# Design review: a nanobody against HisH

The target was bacterial imidazole glycerol phosphate synthase subunit HisH: MLAILDYKAGNQTSVQRALNKLGIPNQITSDKEVLSKATGIIFPGVGAAGQAMDELTSGGLDELLKDLVQQKKPLLGICVGCQILLDYSEENDTQALSVIPGECRLFNPSWEDYEGVPIRVPHMGWNQIELKQDCILFKDIDPEAHFYFVHSYYPAPEEKYIIGETIYGRPFCSLHGREGLWAVQFHPEKSGRPGLKLLSNFYEYCKEVSDA

The starting nanobody (VHH, 125 residues) was: QVQLQESGGGLVQAGGSLRLSCTTSGFTFYLVEDSWFRQAPGEEREFVGAIMHGPGSTNYADSVEGRFTISRDNAKNTFYLQMNSLKTEDTAVYYCAREYIVLRGRGSFELQEVWGQGTQVTVSS

Predicted structure:
């Protein structure tokens, strides 16, 4: 069973619909006992980093998530959930969870695409991921697949945690983490078949770790 | 203000077809997704299908996949649900919904969702 963290700063229902389509047992919850017993955790988020951190800390979920990561509980962060796993975000000058070293930065609107046109902020639309390391989340996913992005800030983790990059003016990290702790800037729940496959691959990983 | 209005509902025999329309009014600058939901009496509202902006990626509930098709006509500000091979369990009030982005300046934005009023579909045996 995958637990979808409910902390008032995410699109949990869209994630749940994607998991239901895949036949994956799941629960949207903030209950610490349910989260501790889950096979894996999906940490979604939409909106502002500062508000997301406020919601997490008000319920003690920040400390719980850090403990679960320390215990090697599988976790997938999505969008703002991806960003606030880092140390710091320029959005709202926010101190974040510090699970993975790095920070989030605002896109520089002076960056240009390959045609010399300044990028727009936020980055909105479909874009690709170039894997910089092998990643089981991308098992059986077309390397040319496109995923849905909507964000004004991008993750800049320390280099060893960069798993995938996306080009928007310049390369930025769109997938960071390590085995068992992954974070994606895009929305797999809105990305069609490749996004569904990514979620399925995460669940299969969670089951394998639980069985071991 | 974005507003949605469903049309095309009605009574149809099992095995028949029906096309629902969702007409949008107001400006939608940054469309994310158009979707259909349904609610039978005494049931929770259930997802039927959605079409994303851009490449037109679609997603359907298992109960309707292969029978229902979503399409969009931007020139008419309308998206559709084509329902084929209808079954009595498809009887419900059908709602359309639109998700879009509202920019708030300085890189800030919100995702917004608006719903239609619903249209009744009744499938008789």
């Amino acid at each position: 069973m995958l637990a979808i963290l409910d902390y008032k700063a995410g699109n949990q229902t869209s994630v749940q619909r994607a998991l239901n389509k895949l036949g994956i047992p799941n629960q949207i919850t903030s209950d610490k006992e349910v989260l501790s017993k889950a096979t894996g955790i999906i940490f979604p988020g939409v909106g502002a980093a500062g508000q997301a951190m406020d919601e997490l800390t008000s319920g003690g979920l920040d400390e719980l998530l850090k403990d679960l990561v320390q215990q090697k509980k599988p976790l997938l962060g999505i969008c703002v959930g991806c960003q606030i796993l880092l140390d710091y975000s320029e959005e709202n000058d926010t101190q974040a969870l510090s699970v993975i070293p790095g920070e989030c930065r605002l896109f520089n609107p002076s960056w240009e695409d390959y045609e010399g046109v300044p990028i727009r902020v936020p980055h909105m639309g479909w874009n690709q991921i170039e894997l910089k390391q092998d990643c089981i989340l991308f098992k059986d996913i077309d390397p040319e697949a496109h995923f849905y992005f909507v964000h004004s800030y991008y993750p800049a983790p320390e280099e060893k945690y960069i798993i995938g990059e996306t080009i928007y003016g310049r390369p930025f990290c769109s997938l960071h983490g390590r085995e068992g702790l992954w974070a994606v800037q895009f929305h797999p729940e809105k990305s069609g078949r490749p996004g569904l496959k990514l979620l399925s691959n995460f669940y299969e990983y969670c089951k394998e770790v639980s069985d071991a | 203000q974005v507003q949605l209005q469903e049309s095309g509902g009605g009574l149809v025999q099992a095995g028949g077809s029906l096309r629902l329309s969702c007409t949008t009014s107001g400006f939608t600058f940054y469309l994310v997704e158009d979707s259909w939901f349904r609610q039978a009496p005494g049931e929770e509202r259930e997802f039927v299908g959605a079409i994303m902006h851009g490449p037109g990626s679609t997603n359907y509930a298992d109960s309707v996949e292969g029978r229902f098709t979503i399409s969009r006509d931007n020139a008419k500000n309308t998206f559709y649900l084509q329902m084929n091979s209808l079954k009595t369990e498809d009887t419900a009030v059908y709602y359309c919904a639109r998700e879009y982005i509202v920019l708030r300046g300085r890189g800030s934005f919100e995702l917004q969702e608006v719903w239609g009023q619903g249209t009744q579909v009744t499938v008789s045996s």

The site on HisH combined a largely hydrophobic surface (Pro122, Met124, Trp126, Tyr148, Val150), accessible backbone around Ser152, and the basic residues Arg17, Lys21 and Lys190. The binder's CDR loops covered that surface and reached target Lys190, while its framework met the helical target residues Arg17 and Lys21.

Numbering is sequential along each chain and follows no antibody scheme. All structures were predicted, and all changes in binding were computed from them rather than measured.

Round 1. Predicted binding after p.Leu111Glu in CDR3 was on par with that of the starting design, which remained the incumbent. Leucine and glutamate both only grazed target Val46, suggesting a position peripheral enough to accept a charge.

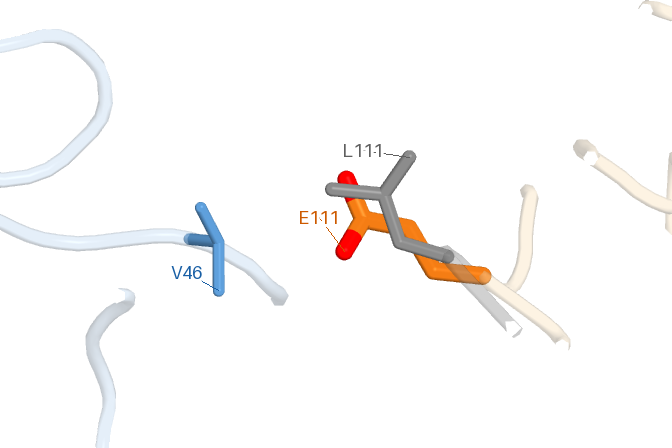
The p.Leu111Glu mutation beside target Val46, with the old side chain gray, the new one orange and the target blue. Each close-up shows one of several predicted models, with close polar atoms joined by dashes; a bond that most other predictions lack is treated as absent in the text.

Round 2. For the CDR2 variant p.His53Ser, modelled affinity improved greatly. Histidine had made a backbone hydrogen bond to target Trp126, whereas serine only brushed target Trp126 and Tyr148. Elsewhere, binder Arg106 gained a backbone hydrogen bond to target Tyr153, so the smaller residue may have let the loops settle more favorably. This variant became the incumbent.

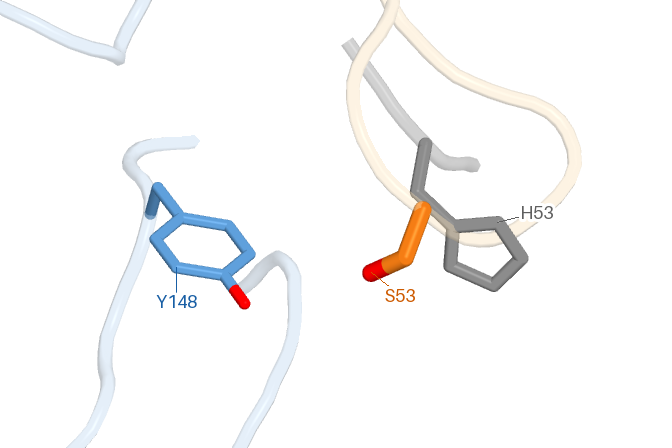
The p.His53Ser mutation near target Tyr148.

Round 3. The prediction for p.Leu103Ile in CDR3 was that binding fell sharply. Both isomers rested against target Pro122, but binder Arg106 lost its bond to target Tyr153. A new salt bridge from binder Glu33 to target Arg17 and packing of binder Pro55 against target Trp126 did not compensate. Branching next to the backbone may have distorted the loop, and leucine stayed.

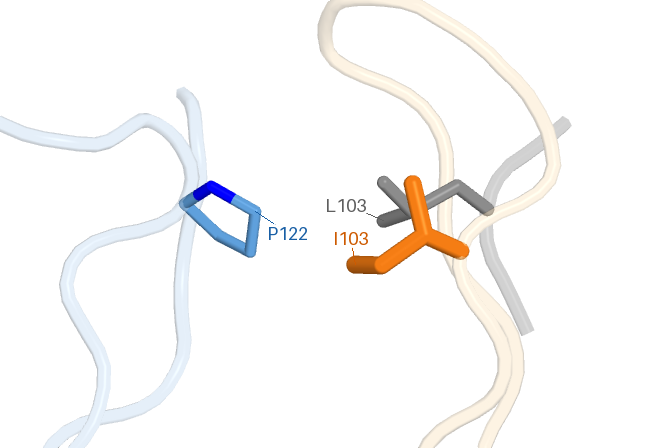
The p.Leu103Ile mutation beside target Pro122.

Round 4. Computed binding after p.Phe109Leu in CDR3 was better than the incumbent's. Leucine kept phenylalanine's contacts with target Val150 and His151 and added target Pro122, although binder Ile101 came away from target Met124. A smaller, more pliable hydrophobic side chain apparently fitted this patch better. The mutation was carried forward.

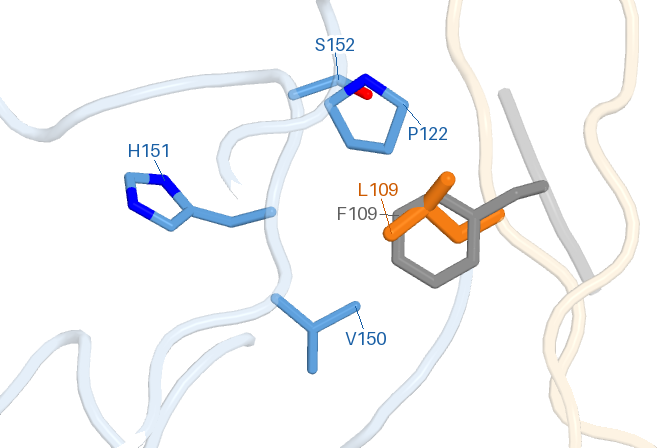
The p.Phe109Leu mutation among target Pro122, Val150, His151 and Ser152.

Round 5. For p.Arg106Gly/p.Gln112Tyr, both in CDR3, predicted affinity declined steeply. Glycine kept the backbone bond to target Tyr153, and position 112 had no stable contact before or after. However, the binder shifted and its Val32 left target Tyr148. Added loop flexibility was one possible cause, but neither mutation was tested alone, and both were dropped.

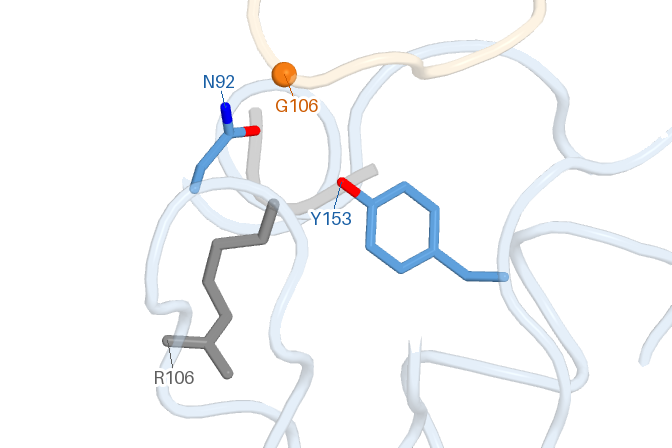
The p.Arg106Gly mutation near target Asn92 and Tyr153, with the old binder superimposed on the new pose.

Round 6. The computed call for p.Tyr30His/p.Arg106Tyr was that binding went down. In CDR1, histidine kept tyrosine's contact with target Met124 but traded packing against target Pro122 for a hydrogen bond to target Tyr148. Position 106 retained its backbone bond. Binder Phe29, Glu33 and Pro55 gained contacts with target Met124, Arg17 and Trp126 respectively, so the contacts did not readily explain the decline. The incumbent stood.

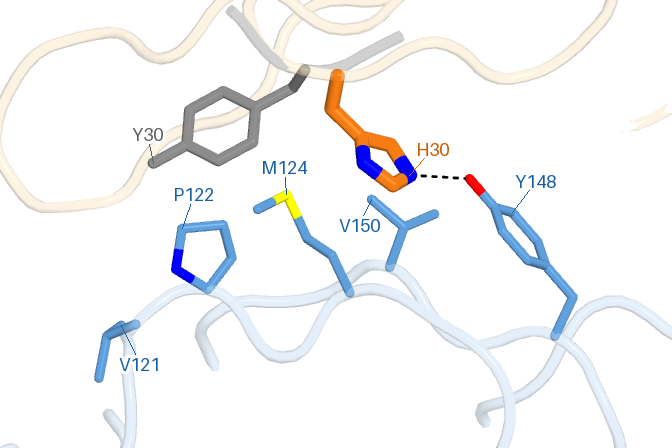
The p.Tyr30His mutation near target Pro122, Met124 and Tyr148.

Round 7. Modelled binding after p.Tyr30Gly matched that of the incumbent, which was retained. The ring had lain against target Pro122 and Met124, while glycine scarcely reached the latter. That packing appeared dispensable in this background.

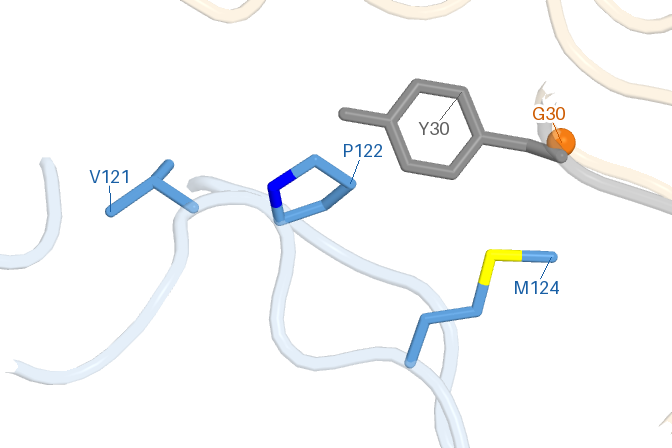
The p.Tyr30Gly mutation beside target Val121, Pro122 and Met124.

Round 8. For p.Leu103Phe/p.Arg106Lys, expected affinity dropped substantially, and the pair was set aside. Phenylalanine still lay against target Pro122, and lysine preserved the backbone bond to target Tyr153. The rigid ring might have fitted poorly, but these unchanged contacts could not assign the loss to either mutation.

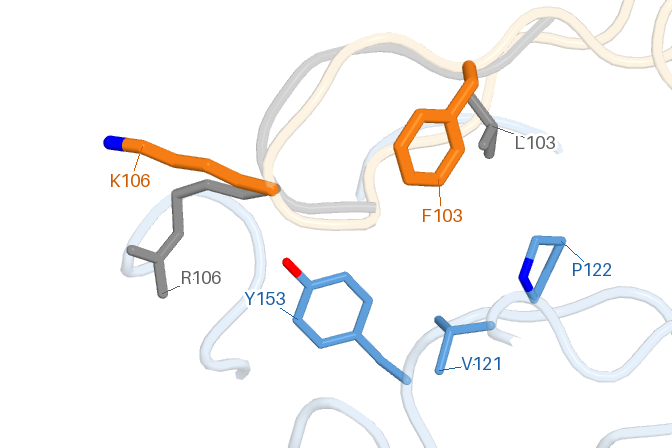
The p.Leu103Phe/p.Arg106Lys mutations with target Val121, Pro122 and Tyr153.

Round 9. The prediction for p.Leu31Pro/p.Pro55Gly was that binding went up. In CDR1, proline skimmed target Met124 and Tyr148, as leucine had. In CDR2, glycine lightly touched target Trp126 where proline had made no lasting contact, and neighboring binder Gly54 gained a backbone hydrogen bond to that tryptophan. A more flexible CDR2 may have allowed this bond, though the mutations were not separated. Both entered the incumbent.

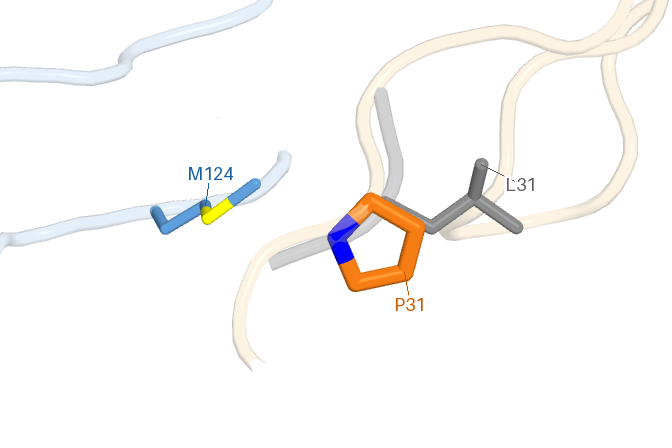
The p.Leu31Pro mutation beside target Met124.

Round 10. Predicted binding after p.Leu103Phe alone was far worse than the incumbent's. Position 103 still met target Pro122, but binder Tyr30 no longer did, suggesting that the ring crowded their shared surface. The mutation was rejected, and could have been enough to explain round 8.

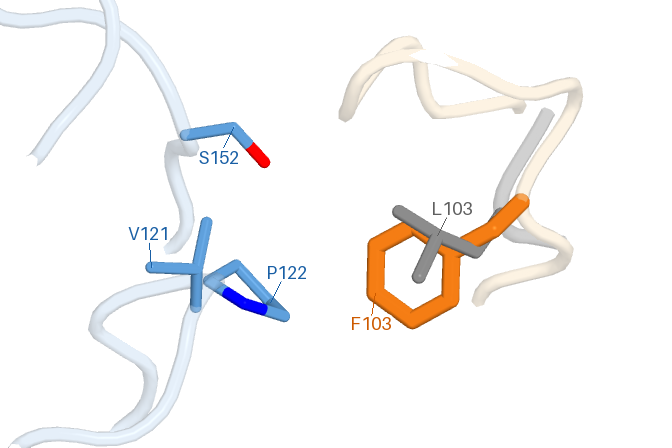
The p.Leu103Phe mutation near target Val121, Pro122 and Ser152.

Round 11. For p.Leu103Met, computed affinity held steady, and leucine was kept. Packing against target Pro122 gave way to glancing contacts with target Val121, Pro122 and Ser152. A flexible, unbranched chain could probably adapt to a space that suited neither isoleucine nor phenylalanine.

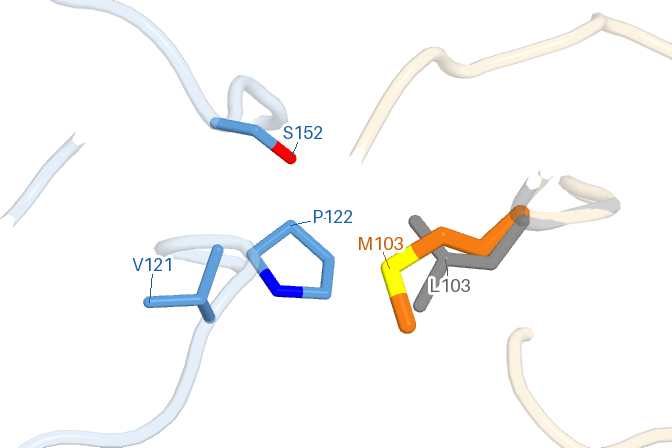
The p.Leu103Met mutation near target Val121, Pro122 and Ser152.

Round 12. The modelled call for p.Arg106Lys alone was that binding stayed flat. Lysine conserved both the positive charge and the backbone bond to target Tyr153, further implicating phenylalanine in round 8. Arginine remained.

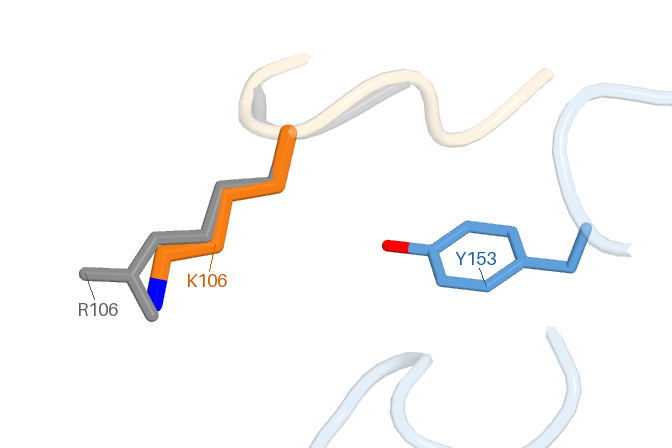
The p.Arg106Lys mutation beside target Tyr153.

Round 13. Expected binding after p.Gly107Met in CDR3 was level with the incumbent's. Methionine preserved the backbone hydrogen bond to target Ser152 and added packing against target Leu106 and Val121. There seemed to be room for a side chain but no net reward, and glycine stayed.

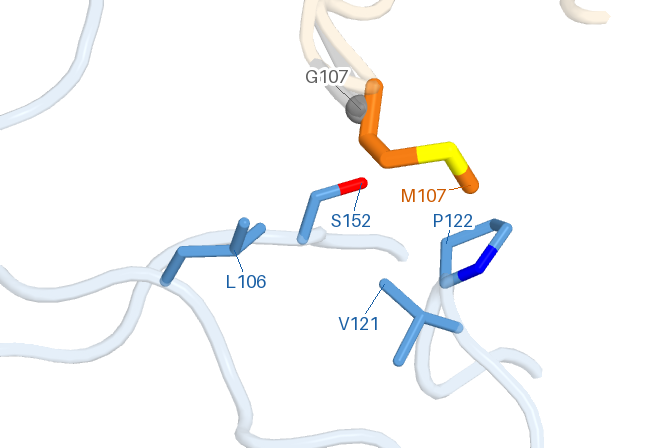
The p.Gly107Met mutation among target Leu106, Val121, Pro122 and Ser152.

Round 14. For p.Leu109Arg, predicted affinity declined severely. Leucine had nestled against target Pro122, Val150 and His151, whereas the arginine variant could not be placed reliably and was discarded. Burying a long, charged side chain in this largely nonpolar patch was probably too costly.

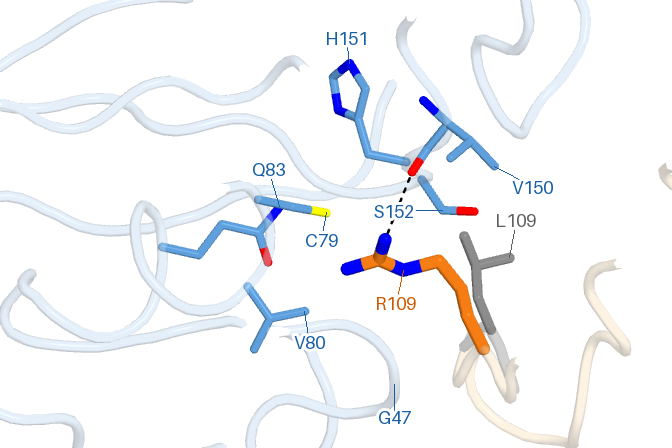
The p.Leu109Arg mutation with nearby target residues, including Cys79, Val150 and His151.

Round 15. The prediction for p.Ser108Thr in CDR3 was essentially unchanged binding. Threonine, which also carries a hydroxyl, kept the hydrogen bond to target Glu91. Its added contact with target Ala48 brought no evident benefit, and serine was retained.

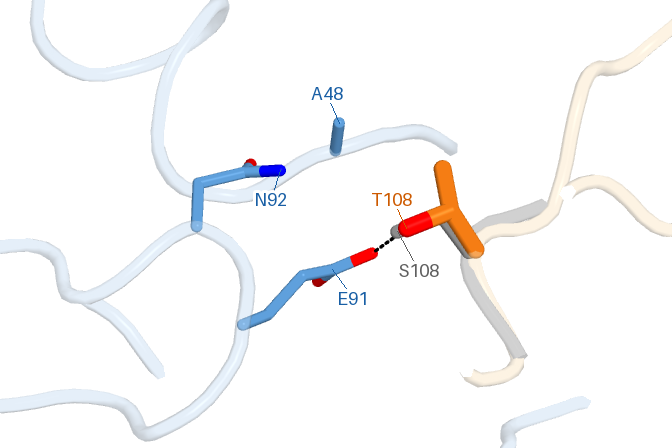
The p.Ser108Thr mutation near target Ala48, Glu91 and Asn92.

Round 16. Computed binding after p.Tyr30Gly/p.Ser108Gly was much weaker than that of the incumbent, which stood. The pair removed the ring covering target Pro122 and Met124 and the hydroxyl at target Glu91, and no trustworthy pose emerged. Round 7 pointed suspicion toward p.Ser108Gly, but the background had since changed, and the two losses may have compounded.

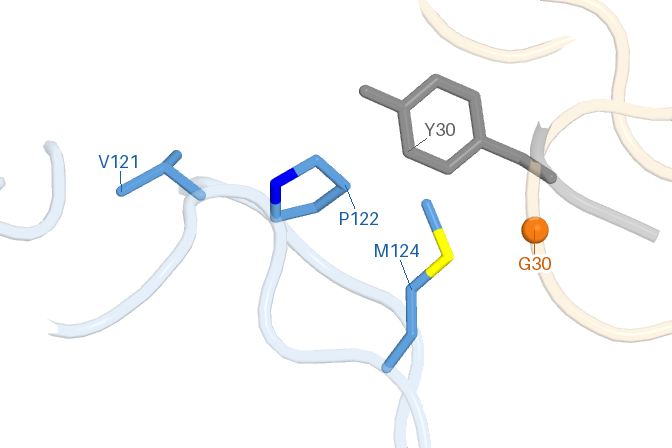
The p.Tyr30Gly mutation with target Val121, Pro122 and Met124.

Round 17. For p.Arg104Leu in CDR3, modelled affinity stayed about the same, and arginine was kept. Neither residue engaged the target consistently, which probably explained the tolerance. Binder Leu109 lost its contact with target His151 at no apparent cost.

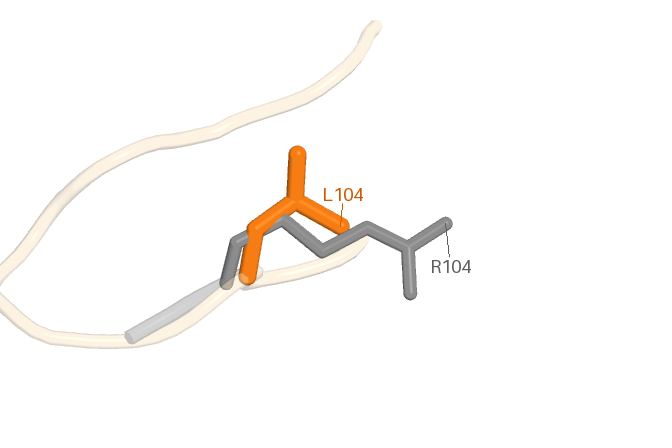
The p.Arg104Leu mutation, with no target residue close enough to draw.

Round 18. The computed call for p.Tyr30His/p.Gly55Ile was that binding fell heavily. Histidine held target Met124 but lost target Pro122. Isoleucine leaned on target Trp126, whose backbone hydrogen bond with the binder moved from Gly54 to Ser53. Either the more polar ring or a rearranged CDR2 could have contributed, and neither mutation was adopted.

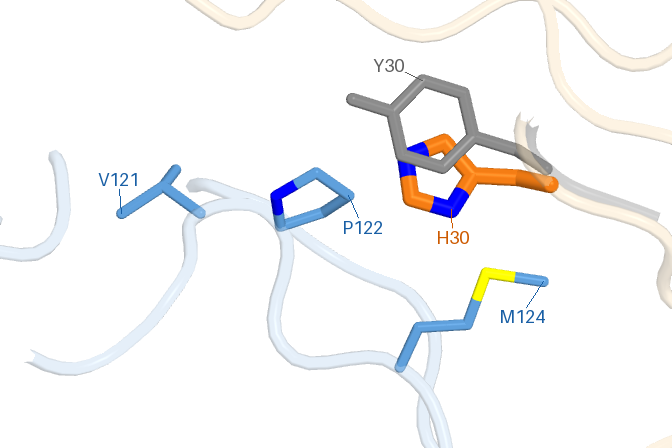
The p.Tyr30His mutation beside target Val121, Pro122 and Met124.

The best design was the incumbent from round 9, p.Leu31Pro/p.His53Ser/p.Pro55Gly/p.Phe109Leu. It had a confidently modelled interface and was predicted to bind far better than the start.

Its sequence was: QVQLQESGGGLVQAGGSLRLSCTTSGFTFYPVEDSWFRQAPGEEREFVGAIMSGGGSTNYADSVEGRFTISRDNAKNTFYLQMNSLKTEDTAVYYCAREYIVLRGRGSLELQEVWGQGTQVTVSS

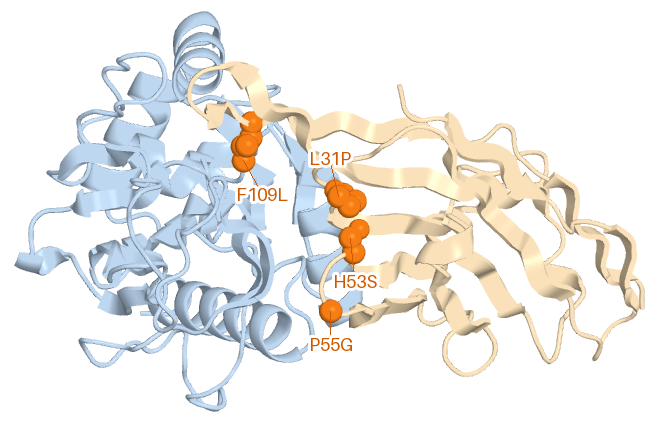
The whole final complex, with the target pale blue, the binder pale orange and side chains differing from the start as orange spheres.

Against HisH, the predictions favored medium-sized aliphatic side chains in CDR3. Leucine did best at binder position 109, against target Pro122, Val150 and His151, while position 103 accepted leucine or methionine. In CDR2 they favored a small serine at 53 and, when paired with Pro31 in CDR1, glycine at 55, with Gly54 hydrogen-bonded to target Trp126. Binder positions 106 and 107 made backbone bonds to target Tyr153 and Ser152 and tolerated lysine and methionine respectively. Either serine or threonine at 108 suited target Glu91.

Other contacts in the final model went untested. Binder Val32, Met52 and Ile101 provided hydrophobic packing, and Phe47 lay against target Arg17. Acidic binder residues met the lysines, Asp62 and Glu65 at target Lys21, and Glu33 and Glu99 at target Lys190.

The predictions disfavored arginine at binder position 109 and isoleucine or phenylalanine at 103. With less certain attribution, they also disfavored the pairs containing histidine at 30 or glycine at 106 or 108. Side-chain shape and loop fit appeared to matter more than simply adding contacts.